The binder covers a surface of helices and loops on the DUF5063 domain-containing protein from Asticcacaulis excentricus, where hydrophobic side chains lie among charged ones.

Target: MVSIADDISLAGKAFMAFVMSPDRVAQASTDKIEALIRHLDWLAMAMHDTEPDSFDPAEYPEPALPKFETIYQAVQSGFSELRPYTFIILDAQSGVSKKPWEQDPWDDLTDIYRDLFDGIWRMEHTSRSDGLFELSLSYRSHWCAHLRALQAYLQTLTVA

Starting 63-residue minibinder: MVKIKAKKYRIRPDYGLSPDELQELLQDFLSQMERVVGIELEPDPDADPDDPYYMVLVIYSEE

The predicted pose of the binder on its target:
Amino acid sequence: MVSIADDISLAGKAFMAFVMSPDRVAQASTDKIEALIRHLDWLAMAMHDTEPDSFDPAEYPEPALPKFETIYQAVQSGFSELRPYTFIILDAQSGVSKKPWEQDPWDDLTDIYRDLFDGIWRMEHTSRSDGLFELSLSYRSHWCAHLRALQAYLQTLTVA
Amino acid sequence: MVKIKAKKYRIRPDYGLSPDELQELLQDFLSQMERVVGIELEPDPDADPDDPYYMVLVIYSEE
Repeated sequence: MVSIADDISLAGKAFMAFVMSPDRVAQASTDKIEALIRHLDWLAMAMHDTEPDSFDPAEYPEPALPKFETIYQAVQSGFSELRPYTFIILDAQSGVSKKPWEQDPWDDLTDIYRDLFDGIWRMEHTSRSDGLFELSLSYRSHWCAHLRALQAYLQTLTVA
Repeated sequence: MVKIKAKKYRIRPDYGLSPDELQELLQDFLSQMERVVGIELEPDPDADPDDPYYMVLVIYSEE
């Protein structure tokens, strides 16, 4: 019962449907960016509320991920007002900035989308534990950084 | 006799993470899980050099 209502699965599916809908192409930028920020905030909170407590050693088939280019072109069309931005990562021990990175917001959206697709598919088609483990792994190693960088960039676009 | 096995996961690291940083981050996360002994990272030989993926071998006990 709890697995059907898992918050990260709901947040992830809502995010994926939102960013891929053709309605984004003509949506007013202010409303669209505010909605995107809310989706990203929900994802972040849901991931921090989600903690895998077990490791499932069974082997399962892997999902066929949507091609990067397919998602990228769709989000680029839907969020054509976004621009590459600079993001600075701090070294946790020294507090000194690492080399700045030029980030691509459509790459951010695509990476988040594909990692969510992978983890949610596994939760539904393999085992809940395997899917949560995979999603936690990808969040910590990959799409958390994209999510936080994108959040920071999008906030600059909401200045009234 | 304790048997040690590996299960592979494929990840695409944030390009701001070095392999050593990735190893450390994942080790911290995984060290709290009862059956997990450790991890080993291997570059995915099929990945595009401009878009690297890693194979994370989660090493576990069959206890």

All structures and binding changes here are computed, and none is confirmed by measurement. Each step alters the parent sequence, the best design so far. Residues are the binder's unless identified as the target's.

Problem: Loop residue M33 touches target S54, F55 and F133, while V56 in strand 3 has no steady partner. Does M33I+V56L hold on as well as the start?

Solution: Even better, by prediction, and both substitutions carry forward. I33 keeps only target F133, and L56 reaches target L137. The longer leucine may improve hydrophobic packing, though neither substitution is tested alone.

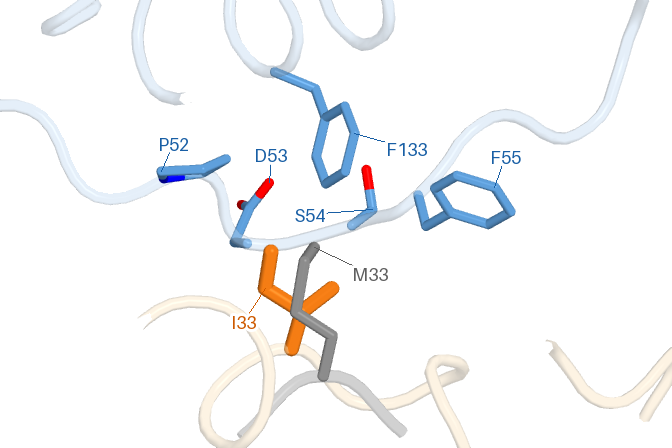
M33I near target S54, F55 and F133, with the old side chain gray, the new orange and target residues blue. Only one of the repeated predictions is pictured each time, with dashes for its possible hydrogen bonds; the description keeps to bonds found in a majority of the models.

Problem: The loop backbone at G16 hydrogen-bonds to target K98, and helical L30 touches target F133. Is binding impaired by G16D+L30Y?

Solution: Yes, predicted binding weakens, so the parent sequence stays. D16 trades that bond for contact with target W101. Y30 adds packing and a hydrogen bond with target L137. Losing glycine's flexibility may outweigh these gains.

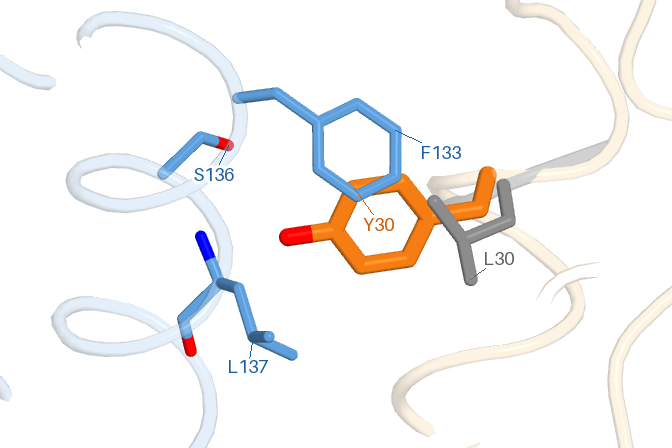
L30Y beside target F133, S136 and L137.

Problem: Loop residue R12 grazes target S141 and H142, while D14 touches target A145 and shares a backbone hydrogen bond with target S141. Would skipping R12K+D14A mean missing a better binder?

Solution: Yes, modelled binding improves, and both are kept. K12 rests against target H142, and A14 retains the backbone bond. Shedding aspartate may lower the cost of burying this loop.

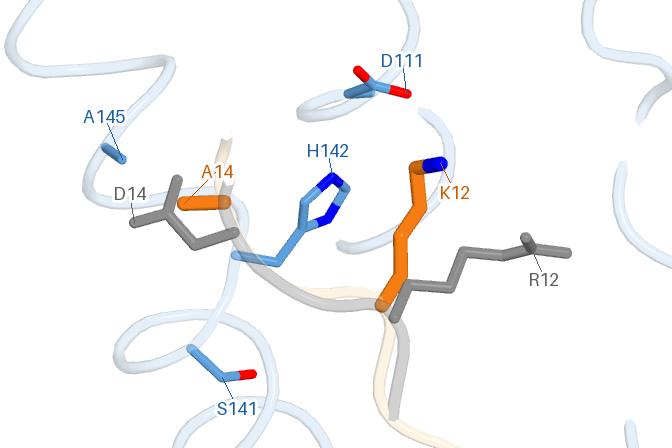
R12K+D14A near target D111, S141, H142 and A145.

Problem: In the loops, Y15 touches target W101 and Q103, and R35 brushes target F55. Is Y15P+R35P an upgrade or a downgrade?

Solution: A predicted upgrade, and both join the parent sequence. P15 meets target W101 and H146, and P35 meets target F55. Prolines may stiffen the loops while offering nonpolar surfaces to aromatic rings.

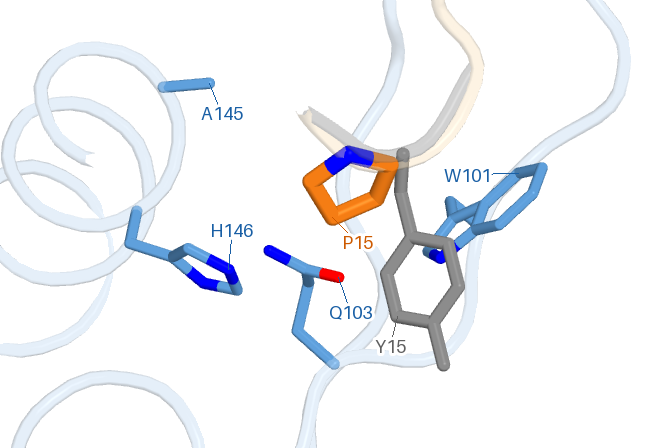
Y15P among target W101, Q103 and H146.

Problem: In strand 1, A6 has no steady partner, while Y9 touches target F55, F133, E134 and L137. Does A6S+Y9K bind more tightly?

Solution: No, computed binding is essentially unchanged, and neither is kept. K9 retains target F133 and forms a salt bridge with target E134, perhaps offsetting lost packing and repulsion from target R122.

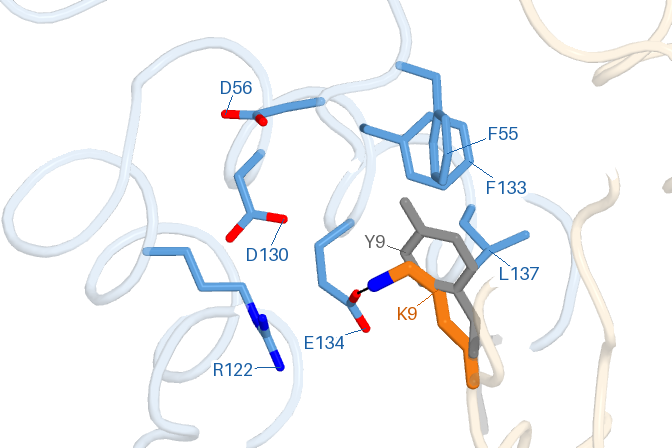
Y9K near target R122, F133 and E134.

Problem: Neither helical Q32 nor E62 in strand 3 steadily contacts the target. Does Q32R+E62Q make a worse binder?

Solution: No, predicted binding is similar, and the parent sequence stays. R32 remains free and Q62 only skims target P57, suggesting that both are peripheral.

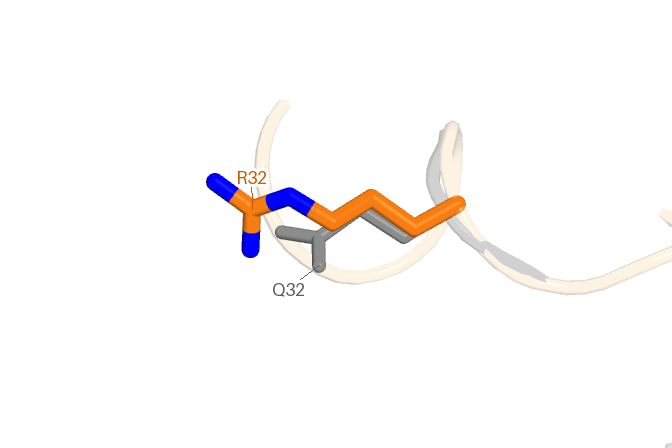
Q32R, with no target residue close enough to draw.

Problem: Q32 lacks a partner, and loop residue E34 grazes target F55. Does Q32R+E34D hold on as well as before?

Solution: Just as well, by prediction, but neither is adopted. R32 brushes target E51, and D34 skims target D53 through F55, probably too lightly to matter.

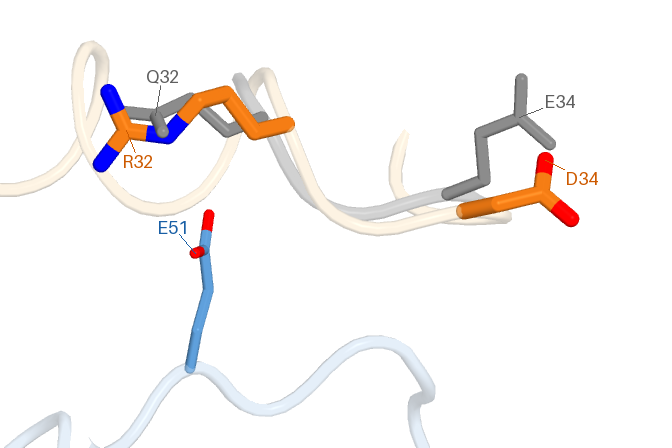
Q32R+E34D with target E51.

Problem: Helical L26 lightly touches target L137 and S141, while I33 rests on target F133. Is binding impaired by L26K+I33F?

Solution: Yes, predicted binding falls sharply, and both are discarded. K26 hydrogen-bonds to the backbone of target L137, and F33 adds target P52 and S54. Burying a charge or accommodating a bulky ring may cost more than these contacts return.

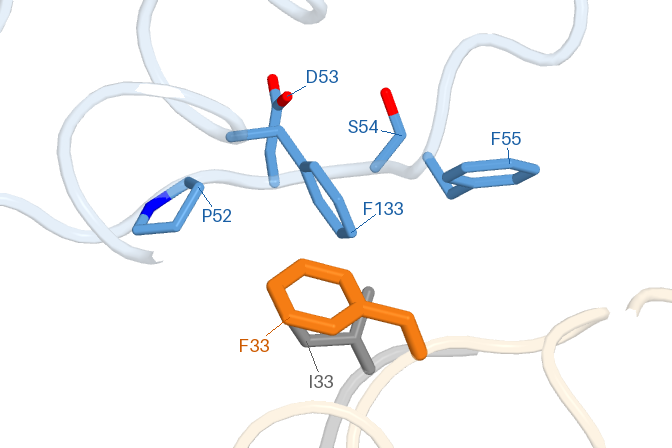
I33F near target P52, S54 and F133.

Problem: Helical F29 lies against target P52, S136, L137 and R140, and L56 against target L137. Would dropping F29M+L56M mean missing a better binder?

Solution: No, drop it, since modelled binding declines. M29 loses target S136, and M56 scarcely reaches target L137. Flexible methionines may fill this space less snugly.

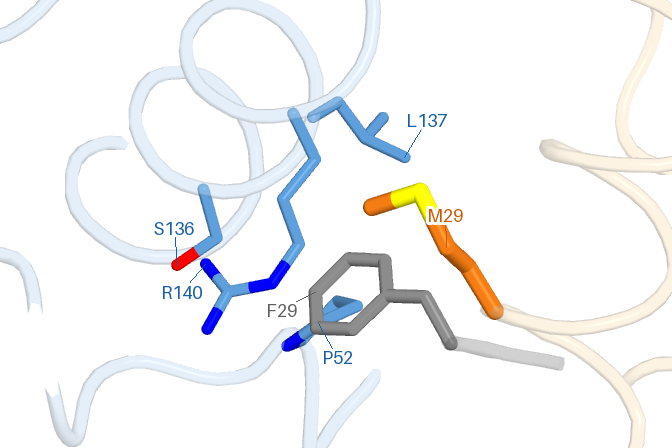
F29M among target P52, S136, L137 and R140.

Problem: I11 in strand 1 touches target L137, and I33 touches target F133. Is I11D+I33L an upgrade or a downgrade?

Solution: A large predicted downgrade, so neither is kept. L33 adds target P52 and D53, but D11 has no steady partner and K7 loses target F55, D56 and P57. Aspartate probably suits this hydrophobic patch poorly.

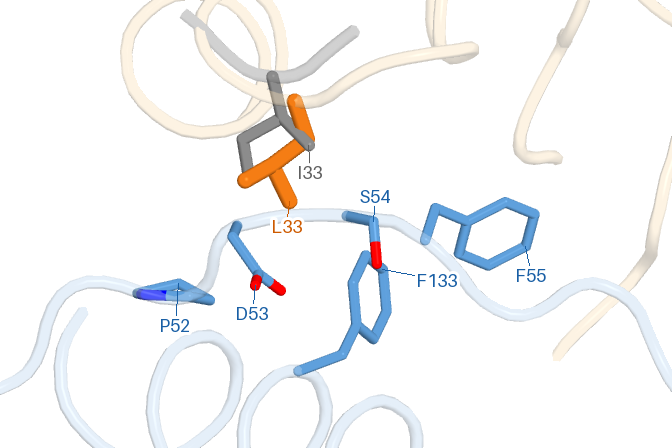
I33L near target P52, D53 and F133.

Problem: K12 contacts target H142, and helical L25 leans on target R140. Does K12L+L25W bind more tightly?

Solution: No, computed binding is far weaker, and the parent sequence stays. L12 keeps its partner, but W25 only grazes target R140, and F29 and L30 lose target L137. Tryptophan's bulk may displace the helix.

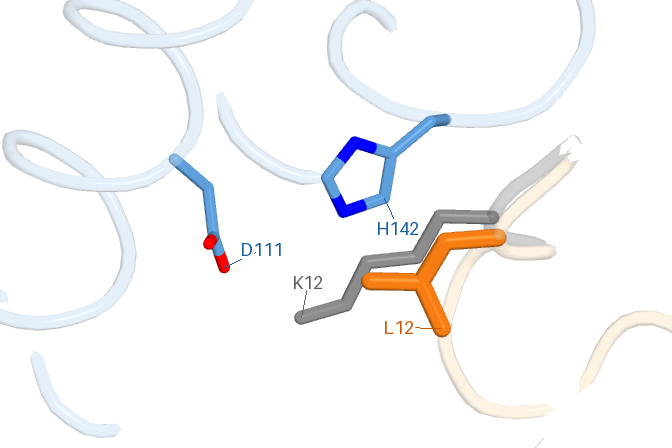
K12L beside target D111 and H142.

Problem: P15 touches target W101 and H146, and V58 in strand 3 touches target F55. Does P15I+V58F make a worse binder?

Solution: Yes, much worse by prediction, so both are discarded. I15 loses target H146, while F58 adds target F133. A looser loop or a crowded strand could be responsible.

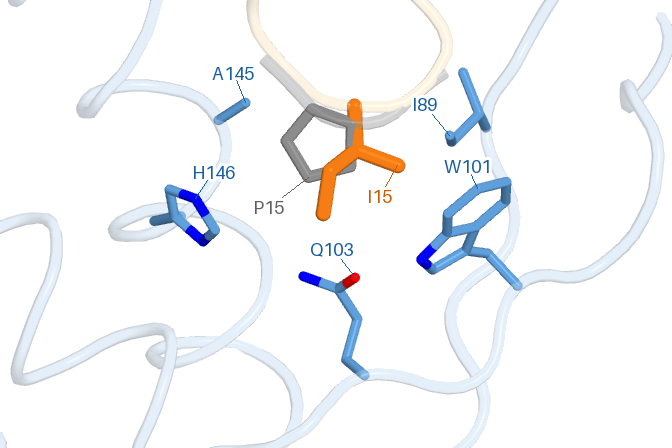
P15I near target W101 and H146.

Problem: G16 bonds through its backbone to target K98, and P35 rests on target F55. Does G16V+P35M hold on as well as before?

Solution: No, it is predicted to hold far less well and is set aside. The variant cannot be placed reliably, so contacts cannot explain the loss.

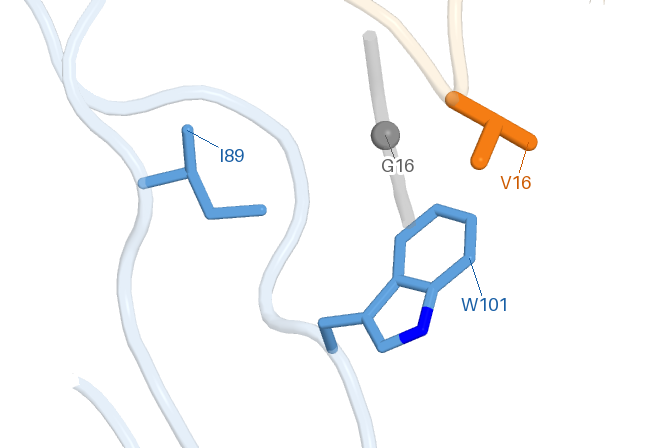
G16V laid onto the parent sequence's pose, near target I89 and W101.

Problem: A6 has no lasting contact, and helical E24 brushes target Q93. Is binding impaired by A6S+E24A?

Solution: No, predicted binding is preserved, though neither carries forward. Neither new residue steadily engages the target, which may explain the tolerance.

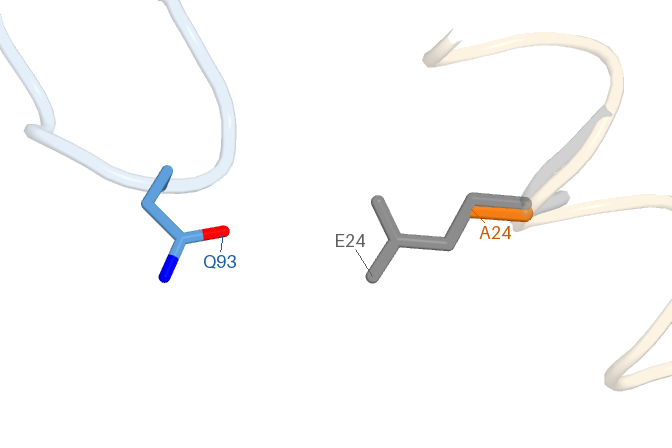
E24A near target Q93.

Problem: I11 touches target L137, while helical P19 lacks a partner. Would skipping I11V+P19Q mean missing a better binder?

Solution: No, modelled binding is about equal, and the parent sequence stays. Q19 remains free and V11 keeps target L137, so a smaller hydrophobic residue seems sufficient.

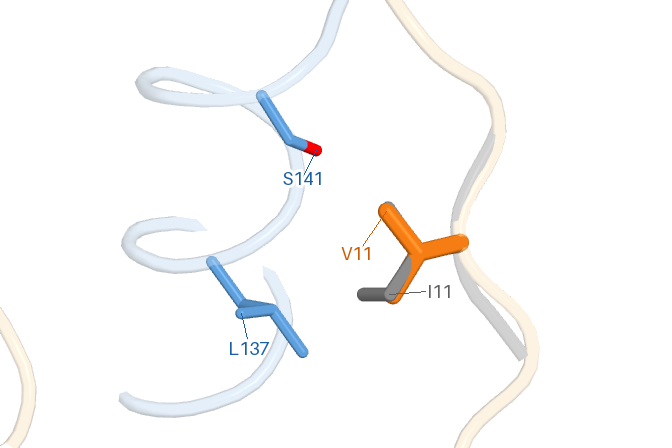
I11V beside target L137 and S141.

Problem: Loop residue P13 skims target S141 and H142, while helical E21 forms a salt bridge with target K98 near the like-charged target D91. Is P13V+E21G an upgrade or a downgrade?

Solution: A predicted downgrade, and neither is adopted. V13 skims the same residues, while G21 loses the bridge. That loss or added backbone flexibility may be the cause.

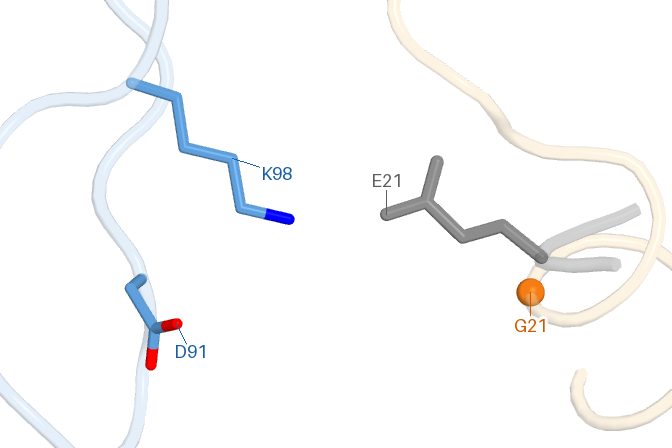
E21G near target D91 and K98.

Problem: E21 pairs with target K98, and F29 covers target P52, S136, L137 and R140. Does E21D+F29L bind more tightly?

Solution: No, computed binding is weaker, so the parent sequence stays. D21 and G16 both lose target K98, and L29 loses target S136. Aspartate may be too short, or leucine too small.

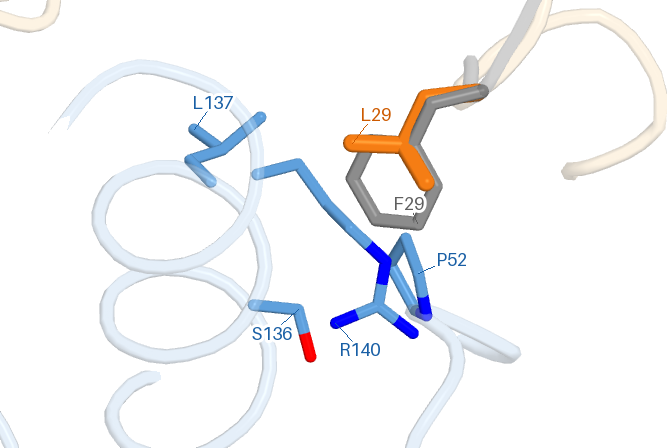
F29L among target P52, S136, L137 and R140.

The best design carries R12K+D14A+Y15P+M33I+R35P+V56L. It is predicted to bind far better than the start, with a confidently modelled interface.

Final sequence: MVKIKAKKYRIKPAPGLSPDELQELLQDFLSQIEPVVGIELEPDPDADPDDPYYMLLVIYSEE

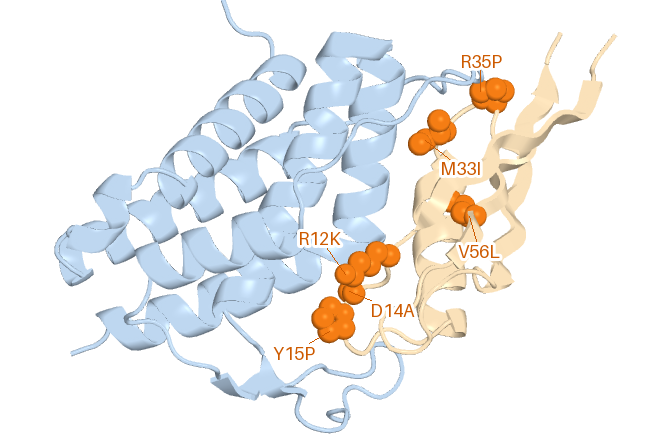
The final complex, with the target pale blue, the binder pale orange and substituted side chains as orange spheres.

The predictions favor closely fitting hydrophobic cover over target F55, F133 and L137: isoleucine or valine at 11, phenylalanine at 29, and aliphatic L30, I33, L56 and V58. Y9 and Y60 add aromatic packing, although position 9 tolerates lysine, and L25 covers target R140. Loop prolines at 15 and 35 appear to suit target W101 and F55.

Polar contacts complete the interface. K7 pairs with target D130 and E21 with target K98, while the backbones of small A14 and G16 bond to target S141 and K98.

Because the substitutions come in pairs, what to avoid is an inference. The predictions disfavor charge at 11 or 26, large rings at 25, 30, 33 or 58, and replacing G16, E21 or F29. They appear to reward fit more than extra contacts.